Mutating a nanobody against a Streptomyces peptidase inhibitor

The target was a Streptomyces protein of peptidase inhibitor family I36.

Target sequence: MLVTAAALVMTSALATAPAQAGTVCNSGRLCLIRPGGETVNVVADSVPGCSTDGGRVFWGYEKLRNRSNRAFTVYHAGAELSRLDPGETISYNTEAVYTMCRWGF

Starting nanobody, numbered sequentially: QVQLQESGGGLVQPGGSLRLSCAASGSILGFFNLGWYRQPPGKQREWVATIVRDTNPIYADSVKGRFAISRDNAKNTVYLQMNDLKPEDTAVYYCNAFKIPGVSWGQGTQVTVSS

Co-folded model of the target and the binder:
Amino acid sequence: MLVTAAALVMTSALATAPAQAGTVCNSGRLCLIRPGGETVNVVADSVPGCSTDGGRVFWGYEKLRNRSNRAFTVYHAGAELSRLDPGETISYNTEAVYTMCRWGF
Amino acid sequence: QVQLQESGGGLVQPGGSLRLSCAASGSILGFFNLGWYRQPPGKQREWVATIVRDTNPIYADSVKGRFAISRDNAKNTVYLQMNDLKPEDTAVYYCNAFKIPGVSWGQGTQVTVSS
Repeated sequence: MLVTAAALVMTSALATAPAQAGTVCNSGRLCLIRPGGETVNVVADSVPGCSTDGGRVFWGYEKLRNRSNRAFTVYHAGAELSRLDPGETISYNTEAVYTMCRWGF
Repeated sequence: QVQLQESGGGLVQPGGSLRLSCAASGSILGFFNLGWYRQPPGKQREWVATIVRDTNPIYADSVKGRFAISRDNAKNTVYLQMNDLKPEDTAVYYCNAFKIPGVSWGQGTQVTVSS
């Protein structure tokens, strides 16, 4: 298994760190970051718009980093908690559940 | 705006079970999230479980495997089955129904786990 991890460098080496698969927050993405650094890269436009009655649910993340060109509103328990503008990183409680929606500009 | 009323709380010994109910004054079909929260003595309200619209229920780590959230759309009721209760589960339990931008909370029902 490590054989395929040309690391990101070039692999196959057993010395390649086991993947912190997804520890990079790519330019243009909304990133959900777990304790320890595991990072999920989300395409901002996949997050439902704030003009709808839904959103993207997340839990277990210690912070969100917004490298996209969209802003988001984050709700906790139905109440608006924060706005996550382009370029911002905001910390969240890993033991809570949140819902977010995207602004269209 | 839907009104929510919890019931089913009480005093139970460690290892016991309770089922909480949350009756809604109207349809729960349109809500994005239906959930349970709890407030332990002297602590802030914390998340317990959520049904997200078309997905499987999700749970806080502290209750996973012991608690089960469900709903009965015909009765406009959300349930929380609580098994293997522990003293740290002692709290006021609140039902929550949410869609952007609307939210409803119940008044809470006390659960006390004590020998």

All structures and changes in binding described here were predictions, not measurements.

The first round tried F32W/R53H. In the binder, F32 of CDR1 lay against target G54, G55, V57 and T99, while R53 of CDR2 formed a salt bridge with target D53. The predicted effect was negative. W32 hydrogen-bonded to the backbone of target D53, but H53 made no lasting contact, and binder I100 lost its backbone hydrogen bond and packing with D53. Histidine, shorter and mostly uncharged, probably replaced arginine poorly, though tryptophan may also have displaced I100.

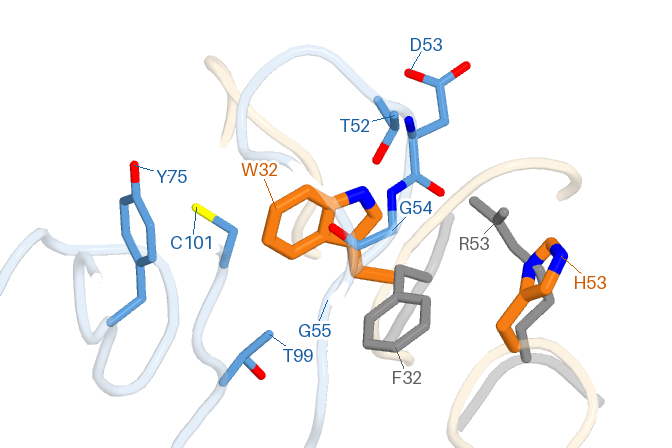
F32W/R53H near target D53, G54, G55 and T99, with old side chains gray, new ones orange and target residues blue. Here and below, any dashes link polar atoms that lie close in one sampled model; the text goes by what most predictions agree on, which may be fewer bonds.

Round two made N33Y/I100T in the starting design. Binder N33 hydrogen-bonded to target T99, and I100, in CDR3, touched target D53, Y75 and C101. The pair was predicted to be strongly deleterious. No reliable binding arrangement emerged, leaving the new contacts unknown. Threonine may have been too polar for the surface around target Y75 and C101, or tyrosine too bulky.

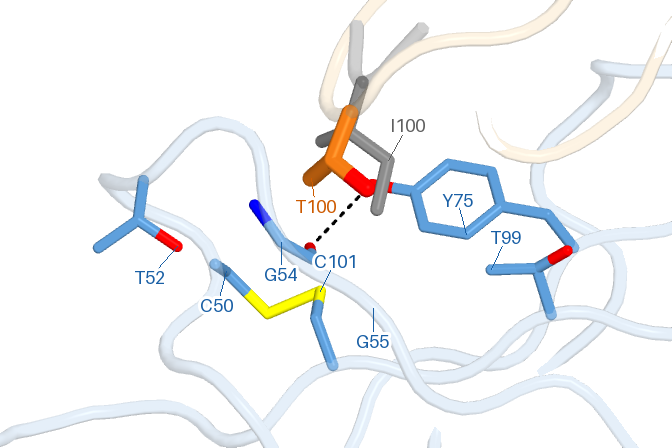
I100T beside target Y75, T99 and C101.

Next, N33Y/P101R replaced the same partner of target T99, along with a CDR3 proline that had no stable contact. This was predicted to impair binding severely, and the nanobody could not be placed with confidence. Suspicion fell on the recurring N33Y, although it was never tested alone.

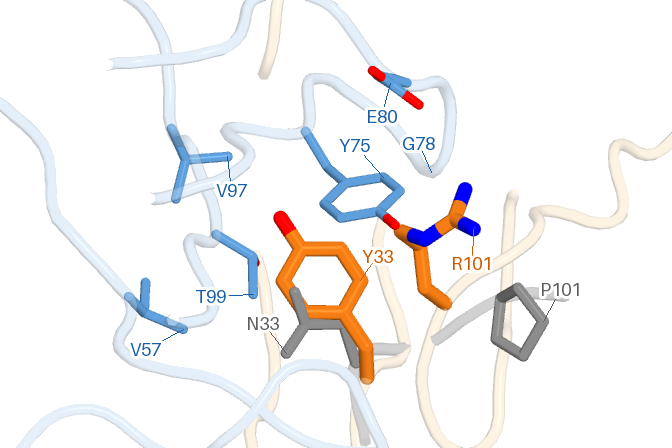
N33Y/P101R laid onto the earlier pose, near target V57, Y75 and T99.

In round four, V52I/I100T altered binder V52, which rested on target V57, and the isoleucine beside target D53, Y75 and C101. The predicted effect was strongly negative, and the binding geometry was uncertain. An extra carbon may have crowded CDR2, or threonine may have weakened the nonpolar packing of CDR3.

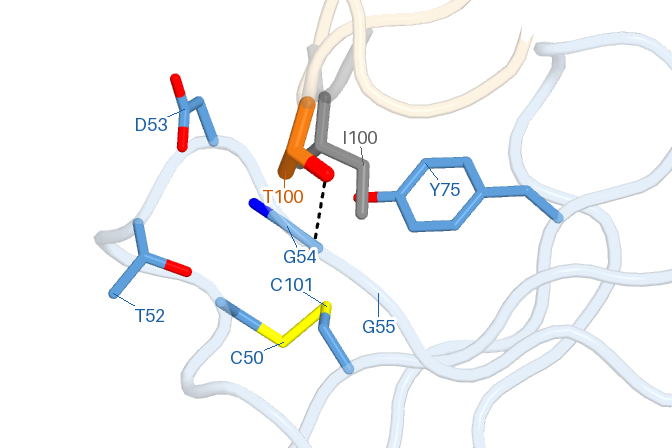
I100T among target D53, Y75 and C101.

Round five, P101R/V103G, changed the noncontacting proline and binder V103, which touched target G78. It was predicted to be very harmful. R101 reached target Y75, but G103 made no steady contact. Binder F98 traded target Y75 for A77, and binder I100 gained target G55 and T99. The salt bridge disappeared, as did the contact of binder Y37 with target A77. Such scattered changes suggested that a looser CDR3 had shifted the interface.

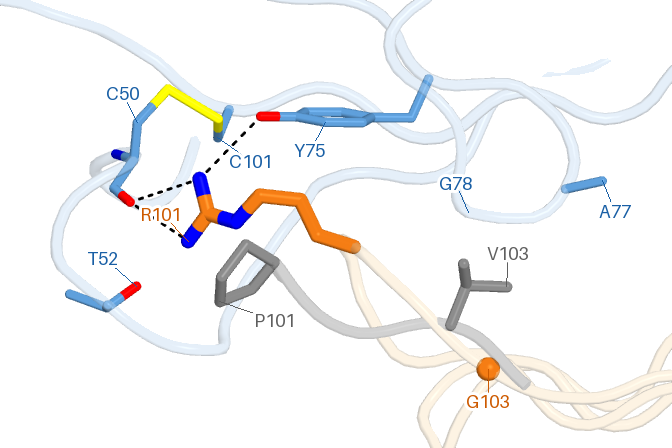
P101R/V103G near target Y75, A77 and G78.

Round six introduced F32P/N56D, replacing the ring against target G54, G55, V57 and T99 and a CDR2 asparagine with no persistent contact. The mutations were predicted to improve binding, and both were carried forward in the best design so far. P32 sat against target D53 and G54, binder D56 still made no steady contact, and binder N33 lost its hydrogen bond to target T99. Compact, rigid proline may have suited this glycine-rich target loop, but its contribution could not be separated from that of the added charge.

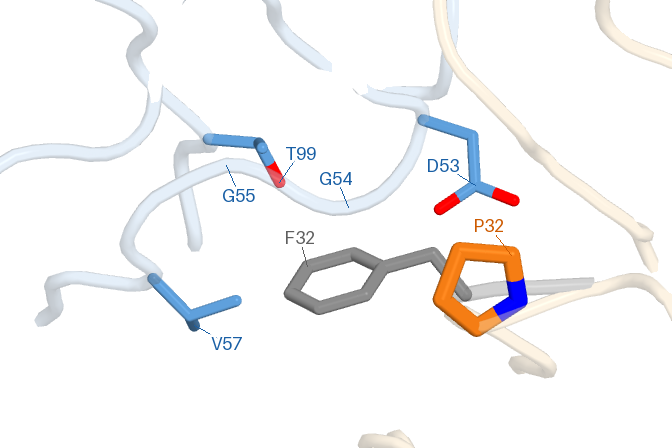
F32P beside target D53, G54, G55 and V57.

On this new background, R53K/I100F changed the binder's salt bridge to target D53 and its contact with target D53, Y75 and C101. The prediction was strongly deleterious, with no dependable model of the complex. Lysine keeps the charge but lacks arginine's reach and forked end, and phenylalanine may have been too large for the space.

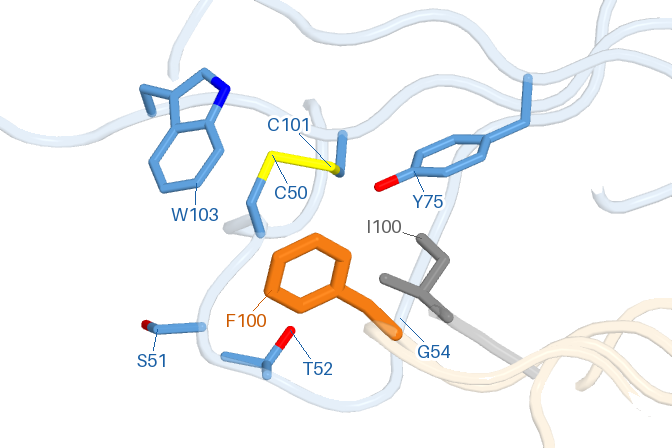
I100F near target Y75, C101 and W103.

Round eight combined I100T/P101R. Binder I100 still lay against target D53, Y75 and C101, while P101 now grazed target Y75 and G78. Binding was predicted to be greatly impaired, and the nanobody's position was unresolved. Losing a hydrophobic side chain and the adjoining rigid proline could have unsettled CDR3.

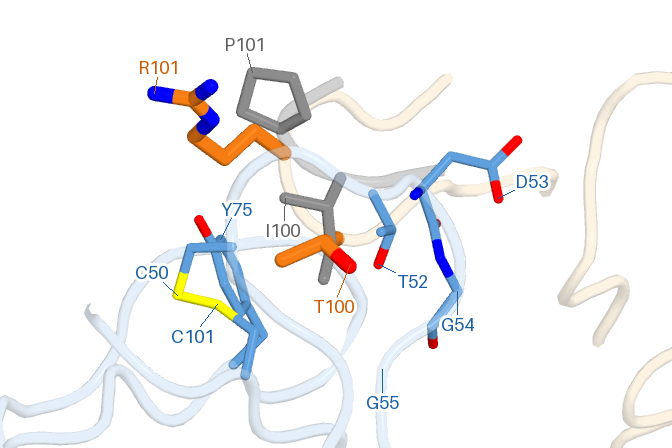
I100T/P101R overlaid on the earlier pose, with target D53, Y75 and C101.

V52I/P101R followed, at the valine touching target V57 and the proline skimming target Y75 and G78. Its predicted effect was strongly negative. No trustworthy contacts were available to explain this, though both mutations had also fared badly with other partners.

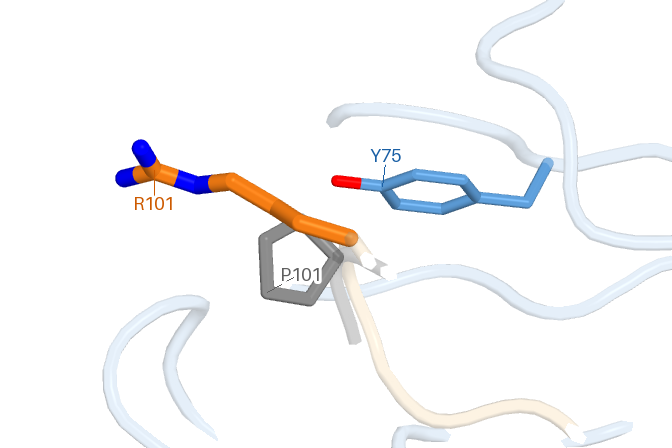
P101R superimposed on the earlier pose, beside target Y75.

Round ten tried K99R/P101G in CDR3, where binder K99 leaned on target D53 and P101 only brushed target Y75 and G78. The pair was predicted to be beneficial and joined F32P/N56D in the best design so far. R99 kept the contact with target D53, and G101 had no stable partner, so contacts did not explain the gain. Arginine's broader charged group may have suited the aspartate, or glycine may have relaxed the loop.

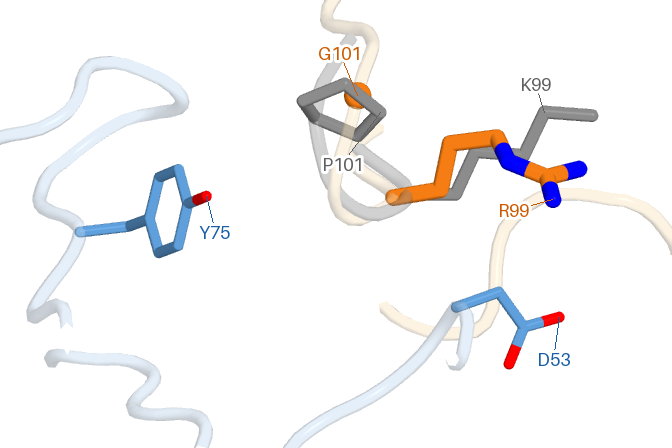
K99R/P101G with target D53 and Y75.

In round eleven, P32R/R53K replaced the proline against target D53 and G54 and the arginine bridging to D53. This was predicted to be very harmful, and no convincing complex formed. Positive charge near the target's aspartate was apparently not enough, so side-chain shape probably mattered too.

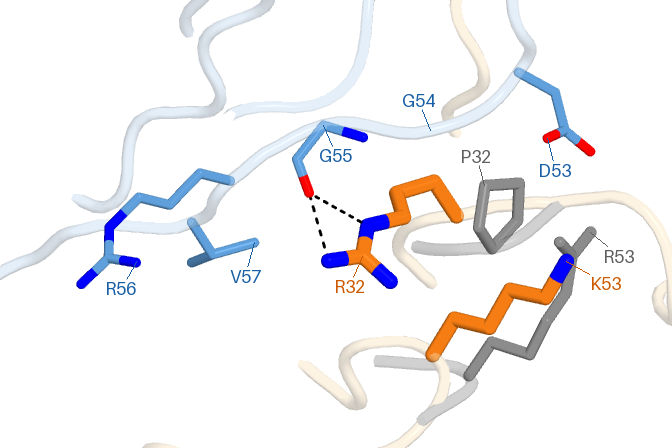
P32R/R53K near target D53, G54 and R56.

Round twelve made T50F/I100F. Binder T50, in CDR2, lightly touched target V97, while I100 met target D53, Y75 and C101. The predicted effect was large and negative, leaving the arrangement uncertain. Either new ring might have crowded the interface, since added hydrophobic surface helps only where there is room.

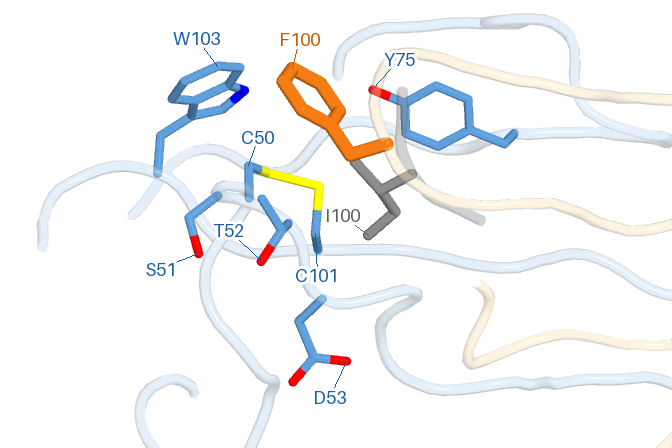
I100F among target D53, Y75, C101 and W103.

P32Y/R99K then changed the proline on target D53 and G54 and returned binder R99, also against D53, to lysine. It was predicted to impair binding sharply. Y32 touched target G54 and G55 and hydrogen-bonded to the G55 backbone but did not touch D53, whereas K99 still did. Because earlier best designs had carried lysine, tyrosine seemed the likelier cause, though this was not isolated. As in round one, a new hydrogen bond did not ensure a better design.

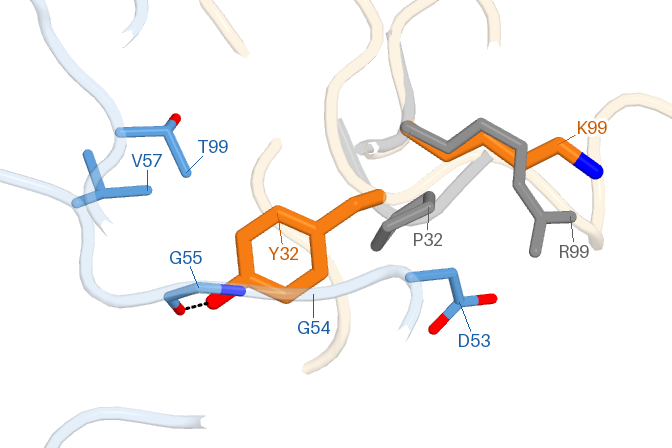
P32Y/R99K beside target D53, G54 and G55.

Round fourteen tested R53K/F98N. Binder R53 paired with target D53, and F98 lay across target Y75, G78 and T99. The combination was predicted to be highly deleterious and gave no reliable placement. Small, polar asparagine probably could not cover the same surface as the ring, and lysine may have added to the loss.

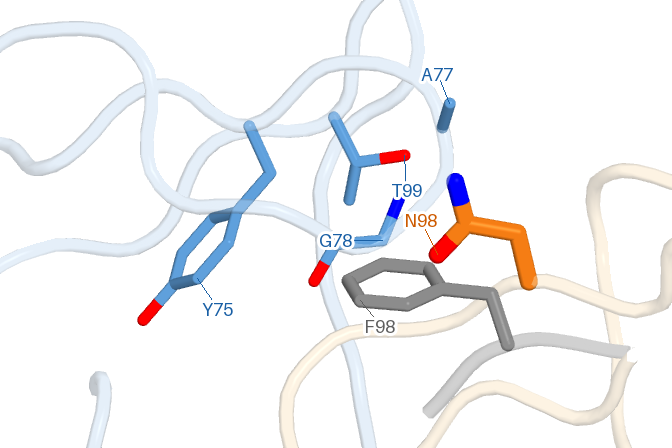
F98N near target Y75, G78 and T99.

With F98Y/I100S, both binder residues packing against target Y75 changed, one also touching target G78 and T99, the other D53 and C101. The predicted effect was strongly negative, and the new contacts could not be established. Each mutation added a hydroxyl, which is costly to bury without a partner, and serine also removed nonpolar bulk. Either change might have been responsible.

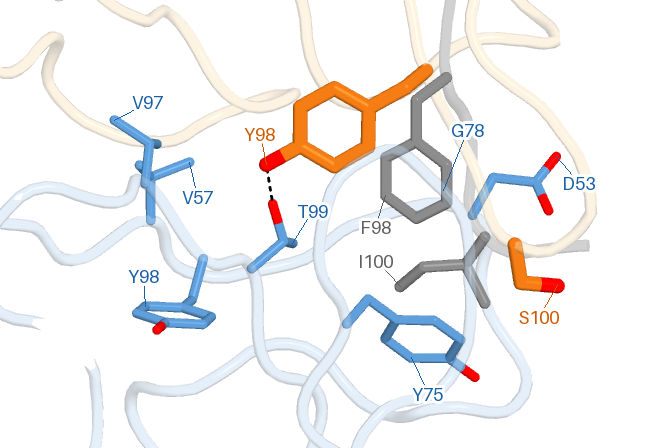
F98Y/I100S laid onto the earlier pose, with target D53, Y75, G78 and T99.

Round sixteen, P32N/R53G, revisited the proline beside target D53 and G54 and the salt-bridging arginine. It was predicted to be very harmful, with no well-defined binding mode. Glycine cannot form a salt bridge, and both mutations probably made their loops more flexible.

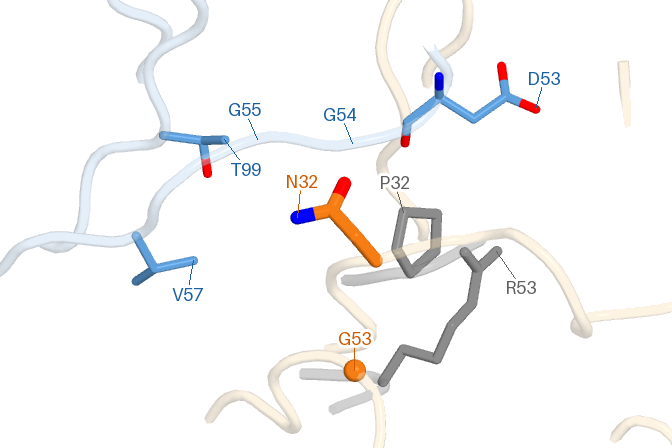
P32N/R53G near target D53, G54 and G55.

Round seventeen made V52F/I58Y in CDR2, where binder V52 touched target V57 and I58 touched target W59. The pair was predicted to impair binding greatly, and the nanobody's orientation was unclear. These contacts may have had room only for the smaller, branched side chains.

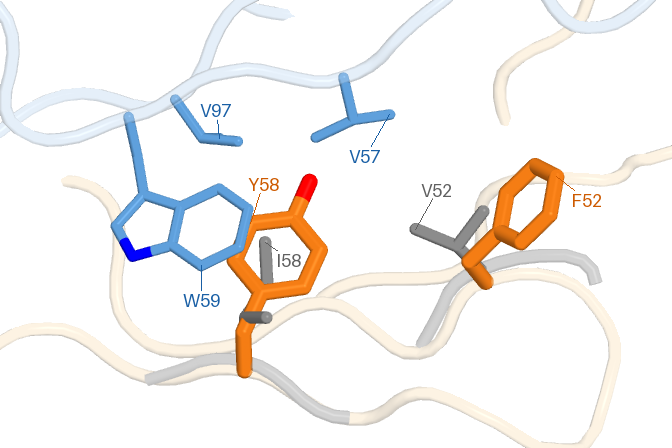
V52F/I58Y overlaid on the earlier pose, with target V57, W59 and V97.

The best design overall came from round ten and carried F32P/N56D/K99R/P101G. It was predicted to bind far better than the starting nanobody, with a confidently modelled interface.

Final sequence: QVQLQESGGGLVQPGGSLRLSCAASGSILGFPNLGWYRQPPGKQREWVATIVRDTDPIYADSVKGRFAISRDNAKNTVYLQMNDLKPEDTAVYYCNAFRIGGVSWGQGTQVTVSS

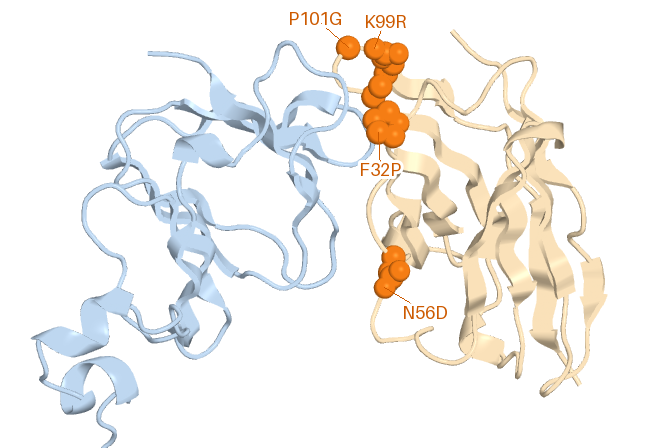
The final complex, with the target pale blue, the binder pale orange and side chains that differ from the start as orange spheres.

The predictions favored a binder that surrounded target D53. Binder R53 supplied the salt bridge, P32 and R99 lay alongside, and I100 made a hydrogen bond between the backbones. Next to this, they favored aromatic F98 against target Y75, G78 and T99, and branched, nonpolar I100 against target Y75 and C101. Modest aliphatic side chains at binder V52, I58 and V103 met target V57, W59 and G78, respectively. Framework aromatics, never varied, completed the interface: W47 on target W59, A96 and V97, and Y37 and W105 on target A77.

The predicted gains came from proline at binder position 32 together with aspartate at 56, and arginine at 99 together with glycine at 101. The predictions disfavored every variant that replaced binder R53, F98 or I100, enlarged N33, T50, V52 or I58, trimmed V103, or put arginine at 101. Because mutations always came in pairs, these preferences applied to combinations, with the most repeated warnings falling on changes to R53 and I100.